Engineer: The target is a putative RNA-directed DNA polymerase from Pentapetalae.

Target sequence: MSKFDIEKFDGKINFSIWRVQMRVVLIQGRLKKALDGKSKKPASMTDDQWDELDEKALSIIQLCLSKEILREVANEETDAALWLKLEALYMTKSLANKLRLKERLYTFRMVEGTPI

Starting minibinder: SELERAKRRVRRTLRNDIEQLRRVLRLAVRGIRRRARRGEITRREEREQIQEARDVVRAAIDEINEDIAEIEAL

Co-folded model of the target and the binder:
Amino acid sequence: MSKFDIEKFDGKINFSIWRVQMRVVLIQGRLKKALDGKSKKPASMTDDQWDELDEKALSIIQLCLSKEILREVANEETDAALWLKLEALYMTKSLANKLRLKERLYTFRMVEGTPI
Amino acid sequence: SELERAKRRVRRTLRNDIEQLRRVLRLAVRGIRRRARRGEITRREEREQIQEARDVVRAAIDEINEDIAEIEAL
């Protein structure tokens, strides 16, 4: 873990920011393409080369997750599947928080008689 | 008003997120430049990785700026 300058995602910190940090880490390792999934494998790359890319990306992402999050996503066998699962679980929570704040602002407008 | 006070709180949170994303980019660029100086990546790779990191961070900041614009319209 000490090889990565990224806070482990524990389900409590800001997922949207952690997501960006993780993508930037993968860029530096030449691994970001793995997130796109095998269907996006370049024709110039063999399946064995892709599998190695995927395994490295998967390992790095897992090292940046808390034990609790690892248990929730333990069944995902590729980096792309793990990544999509994390987005499905935690991207929505970030959007929900933004929508809650907007909803509160709409409520203030209705009480003050301001048209929406 | 209550609405303007609430809007200011939300904007402050979103702007703090933008500042945090800018810090992420600065640290990434510093690390990429260090690797290039050490010969671990080429100058071409350095330029490509910095640009790619900029694009990822810019996209995230653009999403937050869209949220801020929606709040200002309330």

Analyst: All structures and outcomes here are computed predictions about the binding interface, not measurements.

Engineer: Might the binder's D67E variant be expected to bind more poorly?

Analyst: No; binding should be similar. D67 forms salt bridges with target K98 and K102, while the longer glutamate finds no stable partner, which suggests those bridges are dispensable. The starting design remains the reference, the best so far, on which each variant is built.

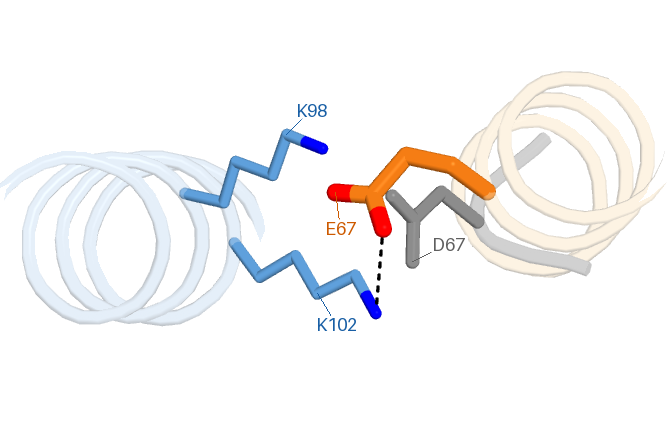
D67E beside target K98 and K102, with the old side chain gray, the new one orange and target residues blue. The close-ups each come from a single predicted structure, whose polar contacts are dashed; a bond that most other predictions lack is treated as absent in the text.

Engineer: Does L21R impair binding?

Analyst: Yes, it is predicted to. Leucine rests against target I17 and V20. Arginine keeps I17 and hydrogen-bonds to target S16 but gives up V20, and binder D17 and Q20 lose target I17. A long, charged side chain probably suits this hydrophobic patch poorly.

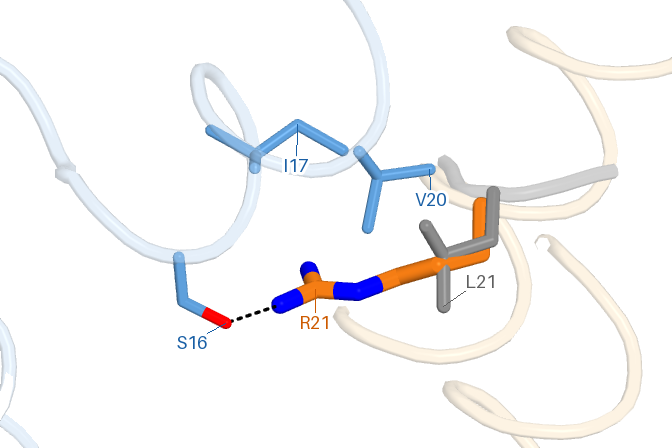
L21R with target S16, I17 and V20.

Engineer: What does A28Q do to binding?

Analyst: It greatly weakens predicted binding. Alanine only grazes target V24 and Q28, whereas glutamine packs against the first and hydrogen-bonds to the second and to the target's D5 backbone. Elsewhere, binder V56 loses target R23, and binder R9 nears the like-charged target R104. The added bulk may shift how the binder sits.

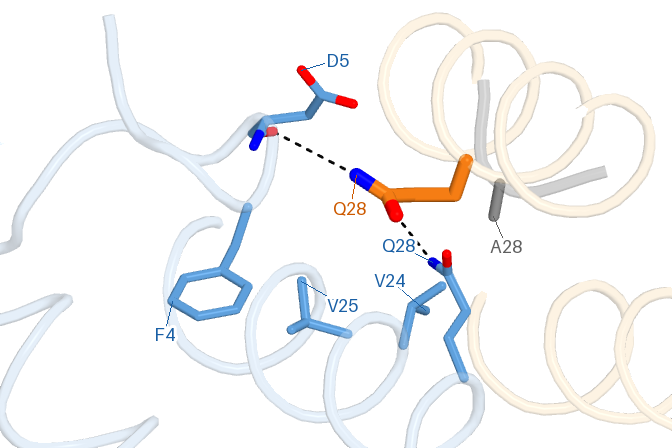
A28Q with target D5, V24 and Q28.

Engineer: Might K7V, I32S, E52W and D67W together give poorer binding?

Analyst: Yes, far poorer binding is expected. In the reference, K7 touches target L105, I32 touches target Q28, and E52 and D67 pair with target lysines. The variant cannot be placed reliably on the target, so its contacts are unknown and no single change can be blamed.

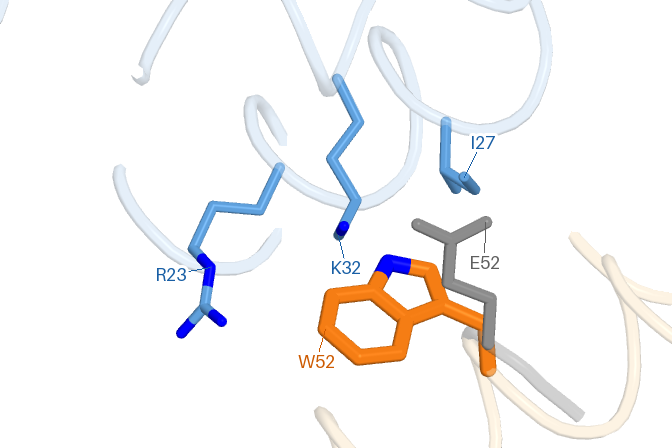
E52W with target R23, I27 and K32.

Engineer: Do S1M, Q20N, V56R and A73T impair binding?

Analyst: Yes, predicted binding is severely impaired. Q20, V56 and A73 originally contact target I17, R23 and R109, respectively, and S1 skims target E112. Arginine at 56 could repel target R23, but that is conjecture, since this variant's binding arrangement is also uncertain.

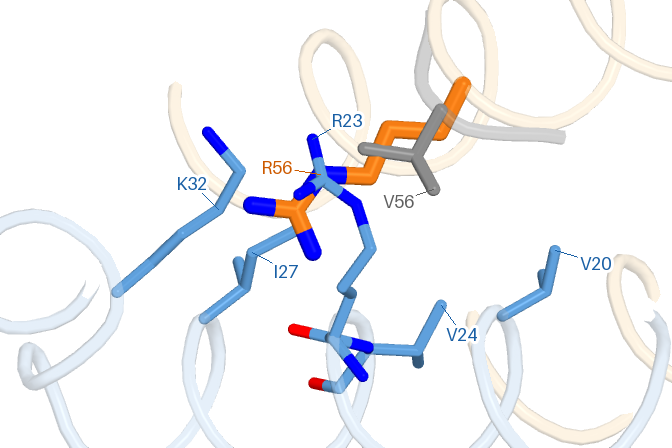
V56R, with the variant laid onto the reference's pose, near target R23, V24 and K32.

Engineer: What do K7E, L21I, E45Q and Q49S do?

Analyst: Nothing notable; binding should hold steady, and the reference stays. Binder position 7 trades packing against target L105 for a salt bridge with target R109. Q45 loses the salt bridge to target R30 but still hydrogen-bonds to it, as does S49, while binder E48 takes over the bridge. These gains may offset lost packing at binder positions 21 and 49.

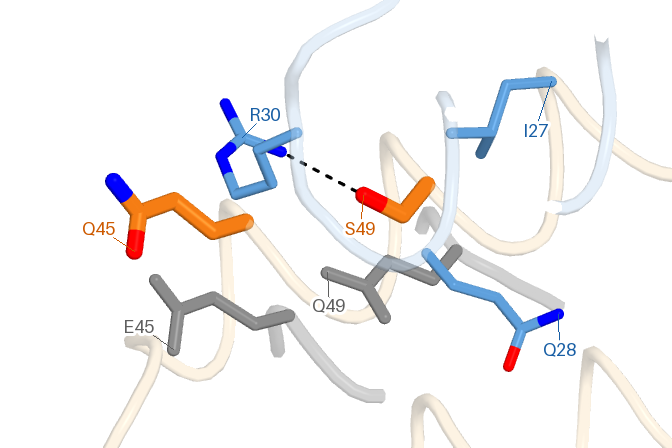
Q49S and E45Q with target I27, Q28 and R30.

Engineer: Might Q20L be expected to bind more poorly?

Analyst: Yes, poorer binding is expected. Both glutamine and leucine lie against target I17 from the first helix, so the contacts don't explain the decline.

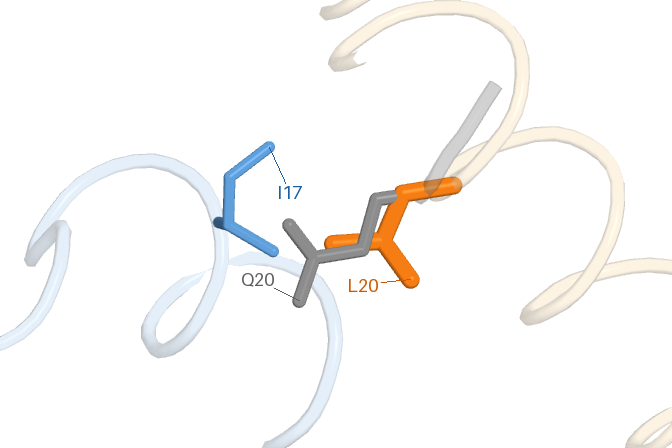
Q20L with target I17.

Engineer: Does combining S1K, V24Y, G31S and E52Y impair binding?

Analyst: Yes, modelled binding falls sharply. Binder Y24 extends beyond target Q21 to target I6 and V24. Binder Y52 hydrogen-bonds to target R23 but forfeits the salt bridge with target K32, while positions 1 and 31 still make only glancing contact. The lost charge pair or the bulky rings may outweigh the added packing.

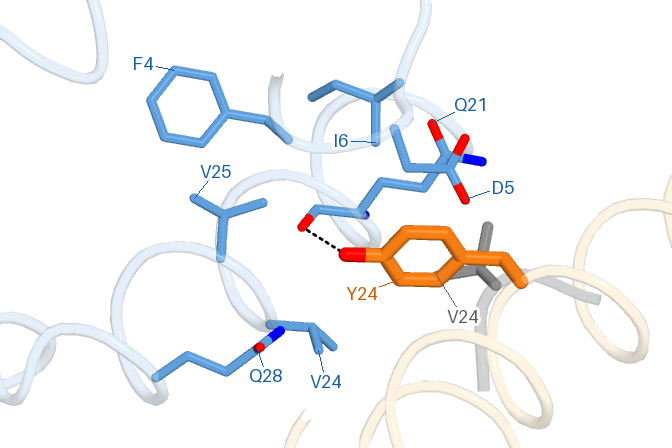
V24Y with target I6, Q21 and V24.

Engineer: What does V10T do to binding?

Analyst: Little; predicted binding holds steady, leaving the reference in place. Threonine has valine's branched shape and meets target L101 as valine does, which probably explains why its hydroxyl is tolerated.

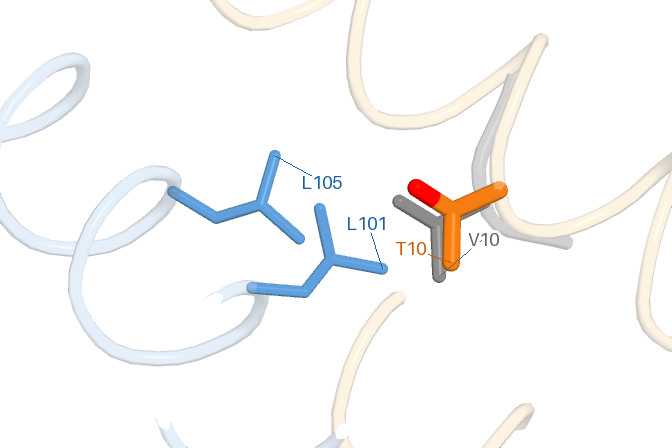
V10T with target L101 and L105.

Engineer: Might I41F, in the loop between the helices, give poorer binding?

Analyst: Yes, it should bind less well. Isoleucine hardly reaches target R30, whereas phenylalanine packs against it, and binder E63 gains a salt bridge with target K98. These added contacts leave the result unexplained.

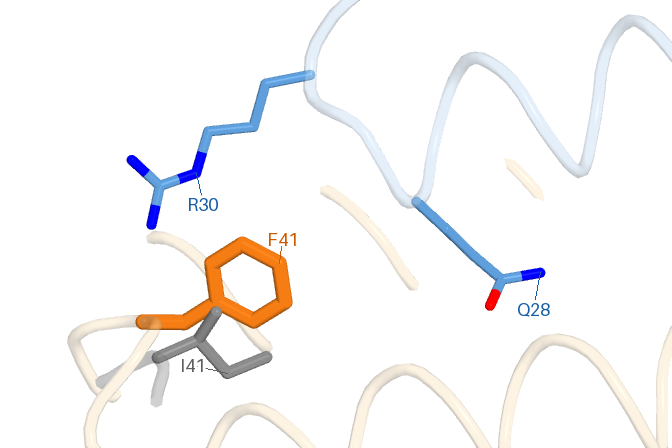
I41F with target Q28 and R30.

Engineer: Do L21Y, E52R, E70I and L74P impair binding?

Analyst: Yes, a large loss is predicted. Y21 keeps leucine's partners, but R52 and I70 lose salt bridges with target K32 and K102, and P74 drops the packing against target L105 and Y106. Any of these could contribute, as could placing an arginine near the positive target K32.

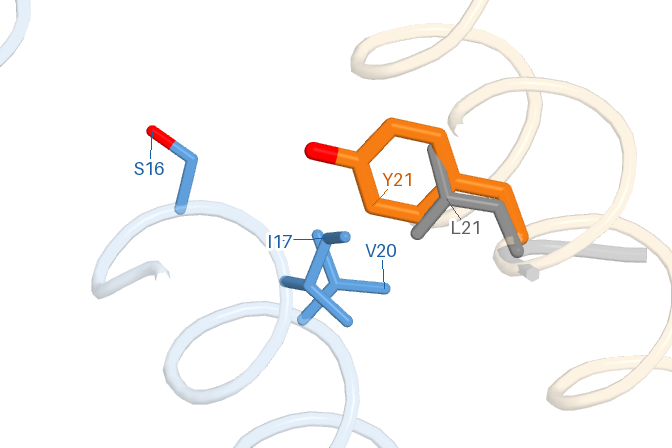
L21Y with target S16, I17 and V20.

Engineer: What do R15N, R35D, D67F and L74I do?

Analyst: They strengthen predicted binding, and all four enter the new reference. F67 replaces salt bridges with packing against target K98, L101 and K102; lysine's long hydrocarbon stem can support a ring. I74 keeps target L105, Y106 and R109 and adds K102. Binder position 15 has no lasting contact either way, and D35 loses arginine's hydrogen bond to target Q28. Better hydrophobic packing is a plausible cause, though no change is isolated.

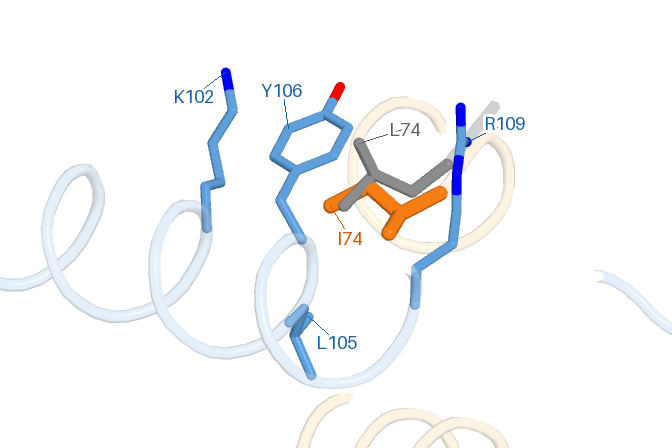
L74I with target K102, L105, Y106 and R109.

Engineer: Might I71D be expected to bind more poorly than this new reference?

Analyst: Yes, poorer binding is expected. Isoleucine, late in the second helix, covers target L105, which aspartate scarcely reaches. Binder L3 and K7 lose that leucine too, suggesting that a short, charged side chain here loosens a hydrophobic cluster shared by both helices.

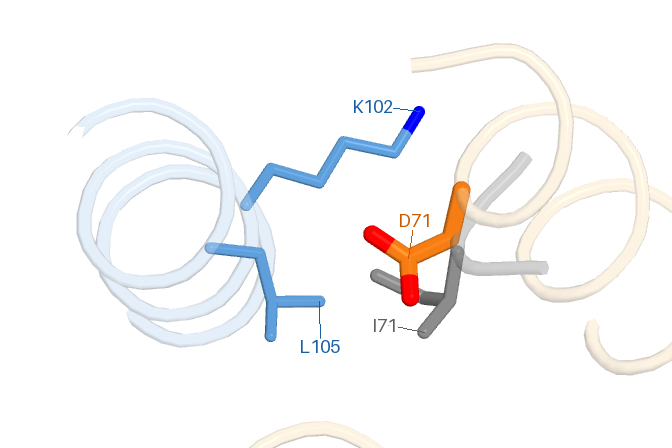
I71D with target K102 and L105.

Engineer: Do A6S, V56L, E63P and I71R impair binding?

Analyst: Yes, computed binding is impaired. L56 keeps target R23 and adds target K32, but S6 leaves target F108 and R71 leaves target L105. Binder E2 and L3 also lose contacts there. Position 63 has no stable partner before or after, although proline could distort its helix.

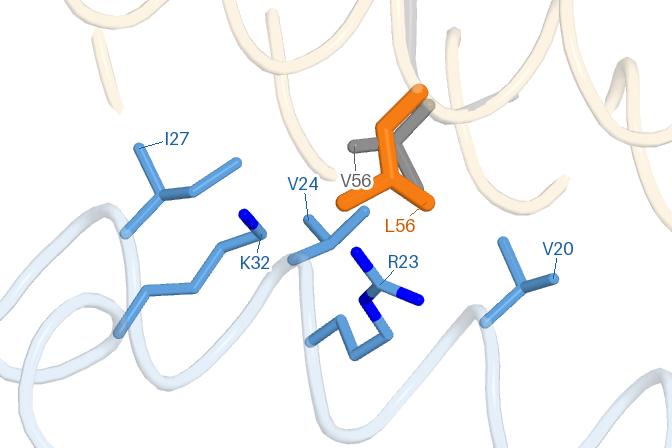
V56L with target R23, V24 and K32.

Engineer: What do L3A, D17N, R34K and A73I do?

Analyst: They are predicted to weaken binding. A3 retains target F108 and R109 but falls short of L105, and N17 loses a hydrogen bond to target N14. Binder positions 34 and 73 have little contact to lose, so the first two changes seem likelier causes.

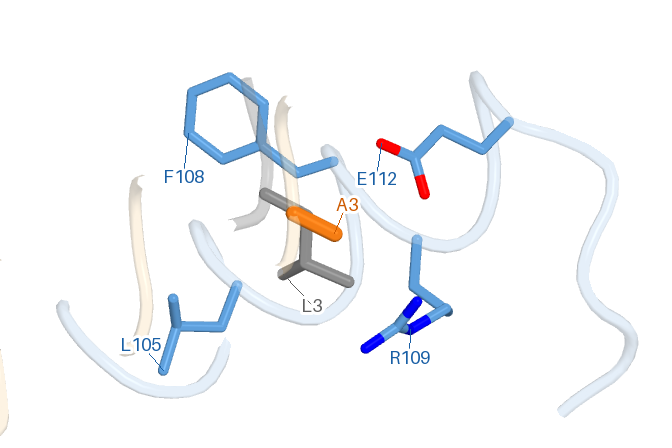
L3A with target L105, F108, R109 and E112.

Engineer: Might V56L alone be expected to bind more poorly?

Analyst: No; it should bind better, and it becomes the reference. Valine contacts target R23, while the longer leucine also reaches target V24 and K32, apparently filling the space more fully. Binder R23 gains a salt bridge with target D5, and binder G31 and D35 hydrogen-bond to target Q28. The earlier variant containing V56L therefore probably suffers from its other changes.

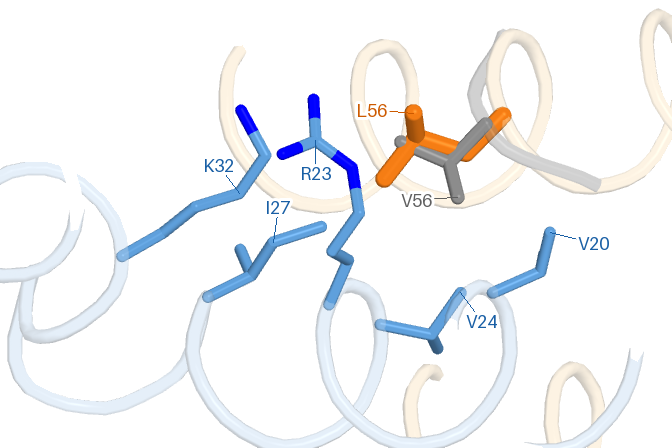
V56L among target V20, R23, V24, I27 and K32.

Engineer: Do V10F, R23H, I32Q and E52I impair binding?

Analyst: Yes, weaker binding is predicted. F10 adds target L105, and binder Q32 remains peripheral. H23 exchanges the salt bridge with target D5 for a hydrogen bond and packing. I52 keeps target I27 but loses target K32, as does binder L56, and the hydrogen bonds to target Q28 disappear. The lost polar contacts may outweigh the gains.

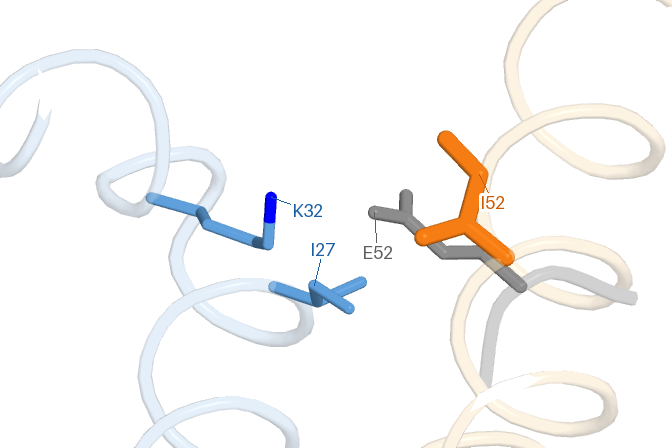
E52I with target I27 and K32.

Engineer: Which design is best overall?

Analyst: The one carrying R15N, R35D, V56L, D67F and L74I. It is predicted to bind better than the start, with a confidently modelled interface.

Final sequence: SELERAKRRVRRTLNNDIEQLRRVLRLAVRGIRRDARRGEITRREEREQIQEARDLVRAAIDEINEFIAEIEAI

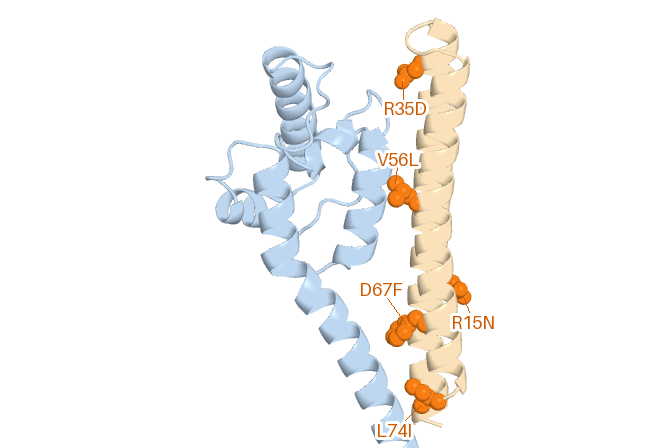
The final complex, with the target pale blue, the binder pale orange and side chains that differ from the start as orange spheres.

Engineer: What does this target want from a binder?

Analyst: The predictions favor hydrophobic cover over two regions. On the target helix running from K98 to E112, that comes from binder L3, A6, V10, F67, I71 and I74. Position 71 appears to need a nonpolar side chain, while position 10 tolerates threonine. F67 and I74 are supported only as part of a group.

On the target stretch from I17 to K32, the predictions favor aliphatic side chains at binder positions 21 and 56, with leucine at 56 the one gain traceable to a single change. They also prefer a small alanine to glutamine at binder 28, and glutamine to leucine at binder 20. Binder E52, paired with target K32, looks worth keeping: every variant replacing it fares worse, though always alongside other changes. The salt bridges from binder positions 45 and 67 appear replaceable.

They argue against charge at binder 21 or 71, against phenylalanine at 41 and, less directly, against proline in or just after the second helix. Larger side chains often add contacts while weakening predicted binding, so bulk is favored only where it seems to fit without disturbing the surrounding interface.